# A helical minibinder against an ascorbate-specific EIIA component

The starting design is a 63-residue helical minibinder that lays its second helix across the ascorbate-specific PTS system EIIA component from Bacillales.

Target sequence: MSLEMLTEDKINVKEYVATWEEAIKVAAQPLLDQAYFNPSYVDAMIDSVYRHGPYIVIAPEIAIAHARPNGNVNKVGLSLLKLHRHIDFGEKSHYASLIFVFSAVDTHSHLDILQSLARILGDVTTVNRLMQSQNAAEIVSIIKGVEQR

Starting design: SAEAAERRVSRAVRELMRRGAPGIKVTAYLRIFEAFYDPSGFPMSPRLKRLFREAYRFAKRNA

Here is the predicted structure of the unmutated complex.
Amino acid sequence: MSLEMLTEDKINVKEYVATWEEAIKVAAQPLLDQAYFNPSYVDAMIDSVYRHGPYIVIAPEIAIAHARPNGNVNKVGLSLLKLHRHIDFGEKSHYASLIFVFSAVDTHSHLDILQSLARILGDVTTVNRLMQSQNAAEIVSIIKGVEQR
Amino acid sequence: SAEAAERRVSRAVRELMRRGAPGIKVTAYLRIFEAFYDPSGFPMSPRLKRLFREAYRFAKRNA
Repeated sequence: MSLEMLTEDKINVKEYVATWEEAIKVAAQPLLDQAYFNPSYVDAMIDSVYRHGPYIVIAPEIAIAHARPNGNVNKVGLSLLKLHRHIDFGEKSHYASLIFVFSAVDTHSHLDILQSLARILGDVTTVNRLMQSQNAAEIVSIIKGVEQR
Repeated sequence: SAEAAERRVSRAVRELMRRGAPGIKVTAYLRIFEAFYDPSGFPMSPRLKRLFREAYRFAKRNA
């Protein structure tokens, strides 16, 4: 039961956004508003993509934005932006409609969350259901259903 | 600790391969942990990098 922190107030569902930078900002906003991290953590995630390319796109349609904490993260957090129209990250085959933002306070306190994400996102049927979702409540219900099995 | 975290990840990756997990599930696991260990996060040890290369080969064979 490790994805319980991804509550409805941490999930945004939108038709589209203009840029991948905005996708990260919108995905991060609920955690930022609740002081999970400082604005500099959002900047760090975006800057990491500038420096290293869109490595955060882990599979077709799925990105997980994350950066090393540098005194700027207060809590382990997870948030999601679901887009009806995917956003391109500017490199071939790098696009996403499921943009997760993840914050960690150290190297190990969040491994159970990452393992739970891997289980859910490694199931094609579950990913397809998430991509077809129309609202945050539906997304929470899908994740709860998978975790309870 | 960083070493304990690596041991946990290593055990989980080895278990997925031992059980014959579907390649897509293995790939998702590896990519999520690489996003955590990316250049802007925490660098992976040479031992963990070798295990991940092995696991990607396993995933390709079991795609």

Binder Ile32 sits among target Ile58, Ile64, Leu114, Leu117, Ala118 and Leu121. Binder Phe33 and Phe36 extend this nonpolar face, while Arg8, on the first helix, forms a salt bridge with target Asp112.

All structures and changes in binding described here are computed, not measured. Each mutant is made from and compared with the baseline, the best design so far.

## The polar flanks

Arg8Tyr is predicted to maintain affinity. Tyrosine gives up the salt bridge but hydrogen-bonds to target Asp112 and Gln115 and stays against Leu111. The new bonds may offset the lost charge pair, and the baseline keeps arginine.

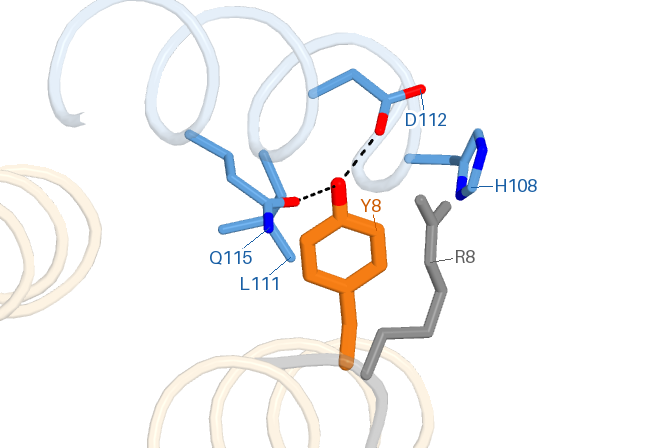
Arg8Tyr, with the old side chain gray, the new one orange, and target His108, Leu111, Asp112 and Gln115 blue. Dashes in these pictures mark polar contacts in a single prediction; a bond that most other predictions lack is treated as absent in the text.

The verdict on Arg31Ile is reduced predicted binding. Arginine, on the second helix, rests against target Ile58. The mutant cannot be placed reliably on the target, so its contacts offer no explanation. Arg31 stays.

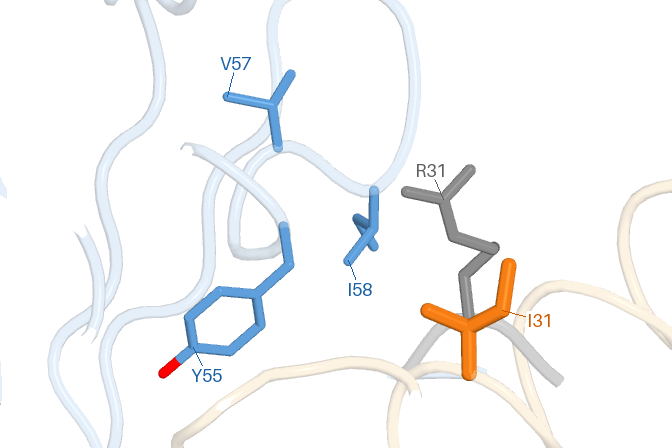
Arg31Ile laid onto the earlier pose, beside target Tyr55, Val57 and Ile58.

## The second helix and the target's loops

The expected effect of Pro39Val on affinity is strongly beneficial. Proline touches target His52, whereas valine, in a shifted pose, meets His66, Phe102 and Ala104. Binder Arg8 gains a hydrogen bond to target Gln115, and binder Lys25 reaches target Gly122, though some other contacts lapse. Valine probably helps by covering a nonpolar patch and by supplying the backbone NH that proline lacks in a helix. This mutant becomes the baseline.

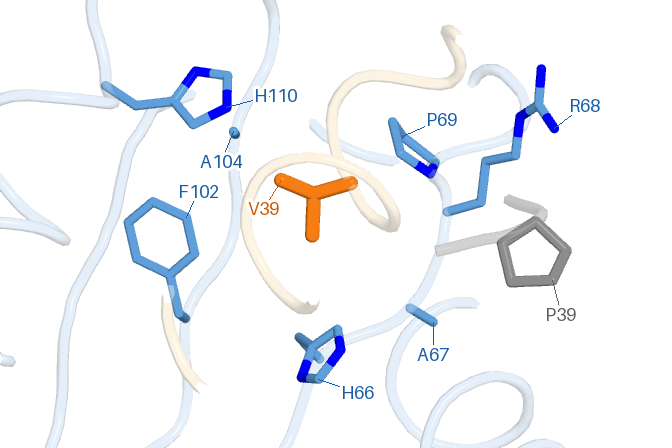
Pro39Val, with the old binder laid onto the new pose, near target His66, Phe102 and Ala104.

Judged against that baseline, Arg31Ala diminishes predicted binding and is set aside. Alanine still touches target Ile58, so that contact alone seems insufficient. Since isoleucine also loses ground here, arginine's reach or charged tip is likely what matters.

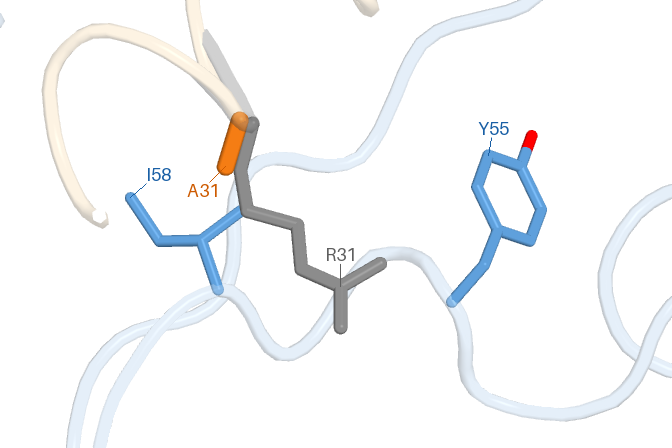
Arg31Ala beside target Tyr55 and Ile58.

For Asp38Glu, the call is no difference in predicted binding. Aspartate already hydrogen-bonds to target His66. The longer glutamate keeps that bond, adds one to Tyr55 and touches Ala67 and Arg68. The cost of ordering a more flexible side chain may cancel these gains, and Asp38 remains.

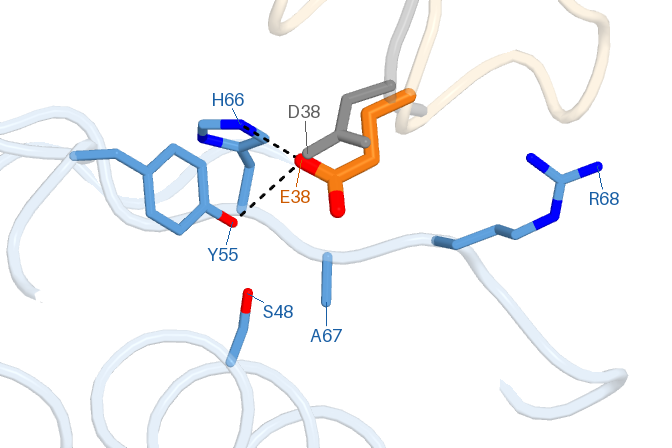
Asp38Glu among target Tyr55, His66, Ala67 and Arg68.

## The two ends of the second helix

Lys25Arg+Arg47Glu sharply worsens predicted affinity, and neither swap is kept. Either side chain at binder position 25 lies against target Gly122, while position 47, on the third helix, has no lasting target contact before or after. The contacts do not explain the loss. Charge reversal might disturb the binder's fold or electrostatics, but neither swap is tested alone.

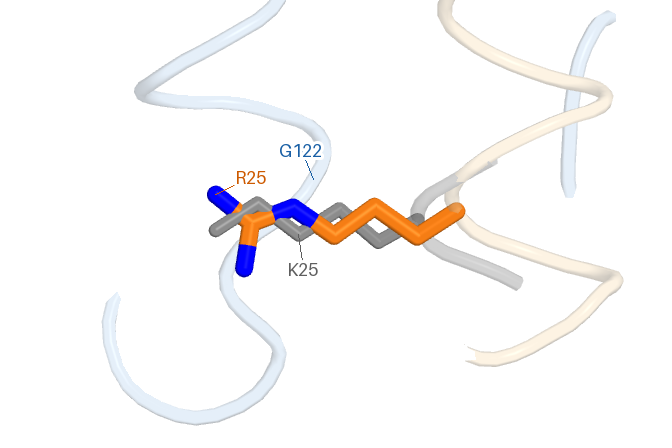
Lys25Arg beside target Gly122.

The verdict on Ser40Gln is greatly reduced binding in the model. In the baseline, serine nestles against target Thr107 and hydrogen-bonds to His110. No dependable pose emerges for the mutant, perhaps because glutamine is too long for this space. Serine is retained.

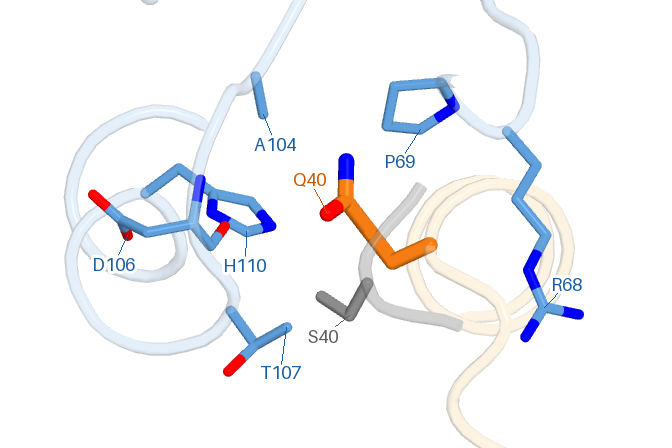
Ser40Gln laid onto the earlier pose, near target Arg68, Pro69, Thr107 and His110.

The computed effect of Tyr29Phe on affinity is severely detrimental. Tyrosine spans target Ala118 and Arg119, while phenylalanine keeps only Ala118. Farther away, binder Asp38 loses its hydrogen bond to target His66. The hydroxyl makes no evident hydrogen bond to the target in this baseline, yet it may help seat the helix. Tyr29 stays.

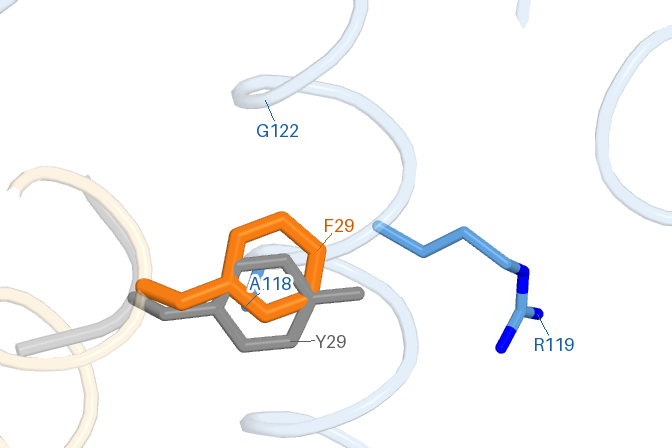
Tyr29Phe beside target Ala118, Arg119 and Gly122.

Judged against the baseline, Ala28Val confers much improved predicted binding. Alanine only grazes target Ile58, Leu121 and Gly122, whereas valine settles against the latter two. Binder Ile32 regains contact with target Leu117, and binder Arg31 now hydrogen-bonds to the backbone of target Tyr55 and Val57. Two added methyl groups apparently fill a gap and steady their neighbours. Val28 joins Val39 in the baseline.

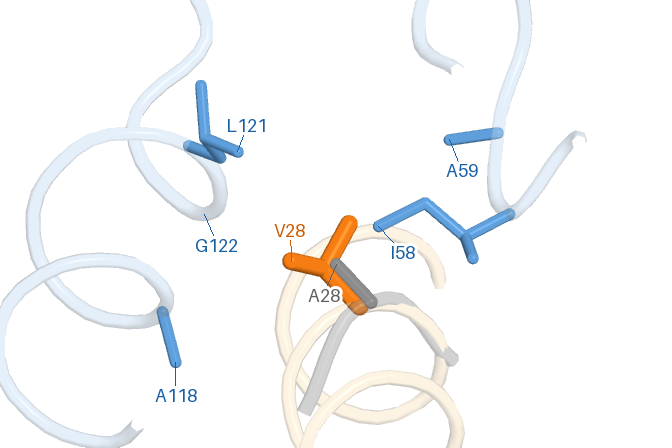
Ala28Val among target Ile58, Ala118, Leu121 and Gly122.

## The aromatic face and the rim

For Ser1Asn+Phe33His, the call is far worse predicted binding, and both swaps are dropped. Asparagine brushes target His108, where serine has no steady partner. Phenylalanine lies on target Leu111 and Gln115; histidine keeps Gln115 but trades Leu111 for Leu114. Binder Tyr29 also loses target Arg119. A polar ring among leucines is a plausible cause, although this pair alone cannot establish it.

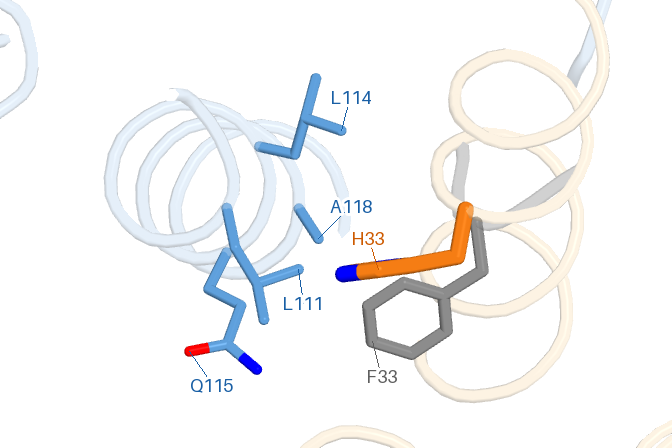
Phe33His among target Leu111, Leu114, Gln115 and Ala118.

Asp38Glu, now made alongside Val28, leaves predicted affinity about where it is. Glutamate again hydrogen-bonds to target Tyr55 and His66, but the bond from this residue's backbone to target Arg68 disappears. The exchange appears even, and aspartate stays.

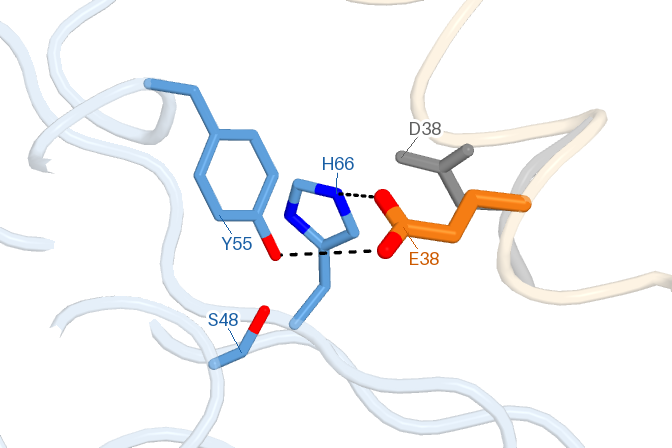
Asp38Glu beside target Ser48, Tyr55 and His66.

The verdict on Ala12Val is essentially unchanged predicted binding. From the first helix, both side chains only skim target Gln115, so the added bulk probably lies too far out to matter. The baseline stands.

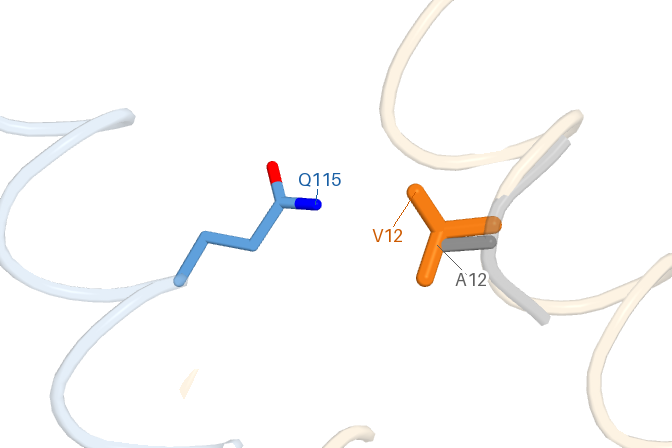
Ala12Val near target Gln115.

No appreciable effect on affinity is expected from Ser1Asn alone, and it is not adopted. The previously unengaged terminal residue gains a hydrogen bond from its backbone to target His108, but such an exposed bond may be worth little in competition with water. This result points to Phe33His as the likely source of the loss in the earlier pair.

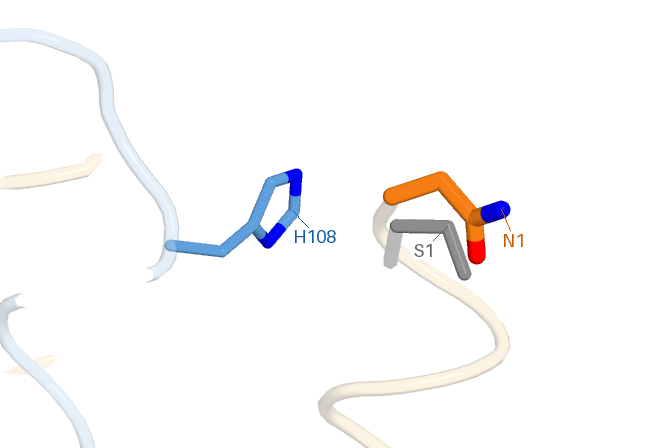
Ser1Asn beside target His108.

Compared with the baseline, Asp38Trp brings no clear change in modelled binding and is not kept. Tryptophan gives up the hydrogen bond to target His66 and instead rests on His52, His66 and Ala67, while its backbone still bonds to Arg68. With aspartate, glutamate and tryptophan faring alike, this position seems permissive.

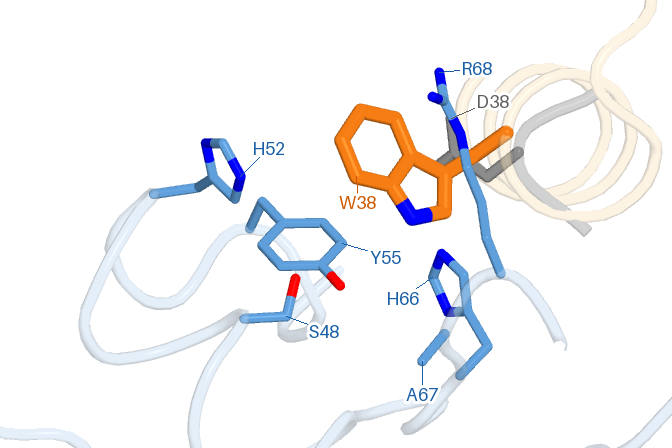
Asp38Trp among target His52, Tyr55, His66, Ala67 and Arg68.

For Ser1Asn+Phe42Val, the call is no difference in expected affinity. The Asn1 backbone again bonds to target His108, while valine, in the binder's loop, loses phenylalanine's contact with that same histidine. Since Ser1Asn is neutral alone, the ring probably contributes little. Neither swap is carried forward.

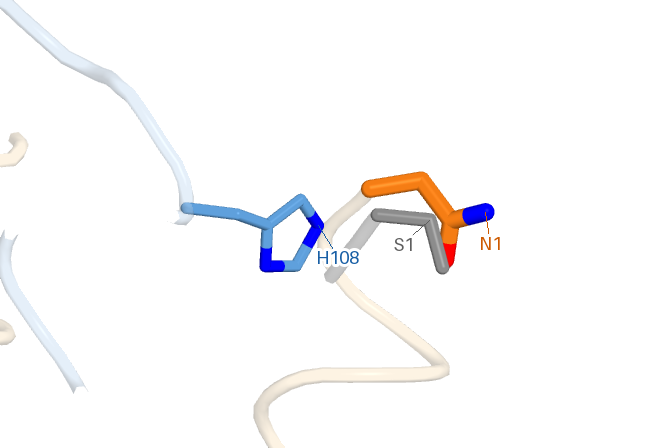
Ser1Asn in the double mutant, beside target His108.

## The middle of the binding face

Phe36Tyr is predicted to maintain affinity. The ring stays on target Leu111 and Leu114, and tyrosine adds contact with His110 and a hydrogen bond to the Thr107 backbone. That bond may only repay the cost of stripping water from the hydroxyl. Phe36 remains.

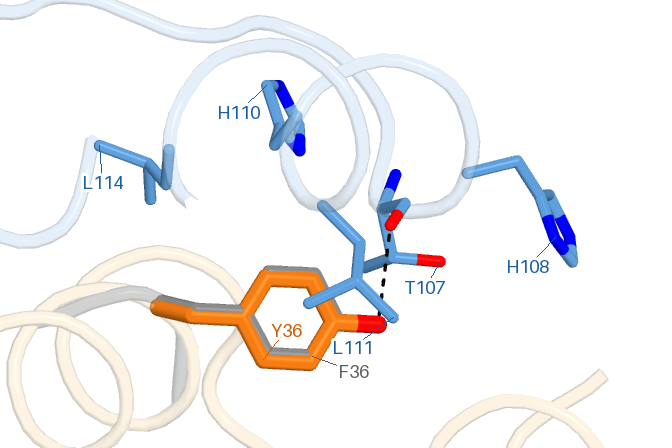
Phe36Tyr among target Thr107, His110, Leu111 and Leu114.

The verdict on Ala12Val+Ala35Ile is improved predicted binding, and both swaps are kept. Binder position 12 still only skims target Gln115. At position 35, alanine touches just target His66, while isoleucine also reaches Ile64 and Leu114. Because Ala12Val alone is neutral on the same baseline, the gain most likely comes from isoleucine enlarging the nonpolar core of the interface.

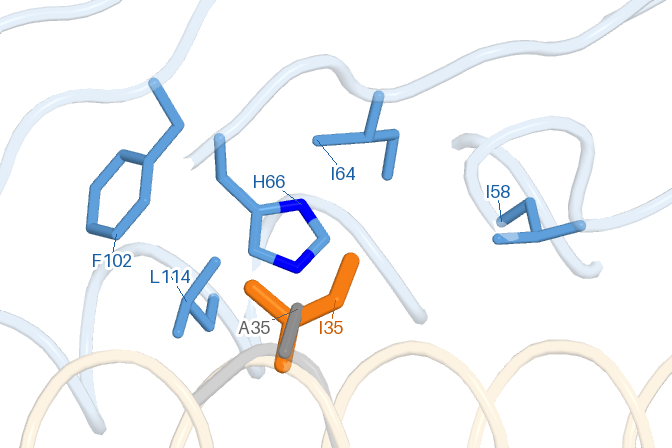
Ala35Ile among target Ile58, Ile64, His66, Phe102 and Leu114.

## The whole interface

The best design overall is Ala12Val+Ala28Val+Ala35Ile+Pro39Val. Its interface is modelled with confidence, and it is predicted to bind far better than the start.

Final design: SAEAAERRVSRVVRELMRRGAPGIKVTVYLRIFEIFYDVSGFPMSPRLKRLFREAYRFAKRNA

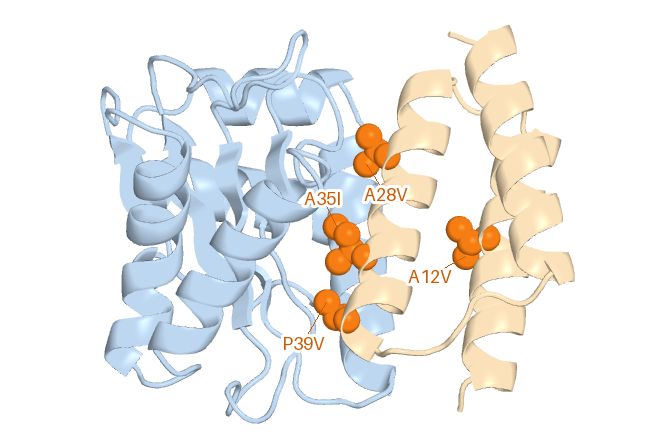
The final complex, with the target pale blue, the binder pale orange and the side chains that differ from the start as orange spheres.

The predictions favor a continuous nonpolar stripe along the binder's second helix. Branched aliphatic side chains suit it: Val28 against target Leu121 and Gly122, Ile35 against target Ile64, His66 and Leu114, and Val39 against target His66 and Ala104. Binder Ile32, never varied, sits at its centre, while the rings at 33 and 36 cover target Leu111 and Leu114 between them. Position 36 accepts either phenylalanine or tyrosine.

Beside the stripe, the models prefer tyrosine at binder position 29, a small serine at 40, and arginine at 31, long enough to hydrogen-bond to the backbone of a target loop. Binder positions 1, 8, 12, 38 and 42 tolerate the swaps tried, and extra hydrogen bonds at the rim bring no clear predicted gain.

The changes to avoid, on these predictions, are shortening Arg31, removing the Tyr29 hydroxyl, enlarging Ser40 to glutamine, combining Lys25Arg with Arg47Glu, and probably putting a polar ring in place of Phe33.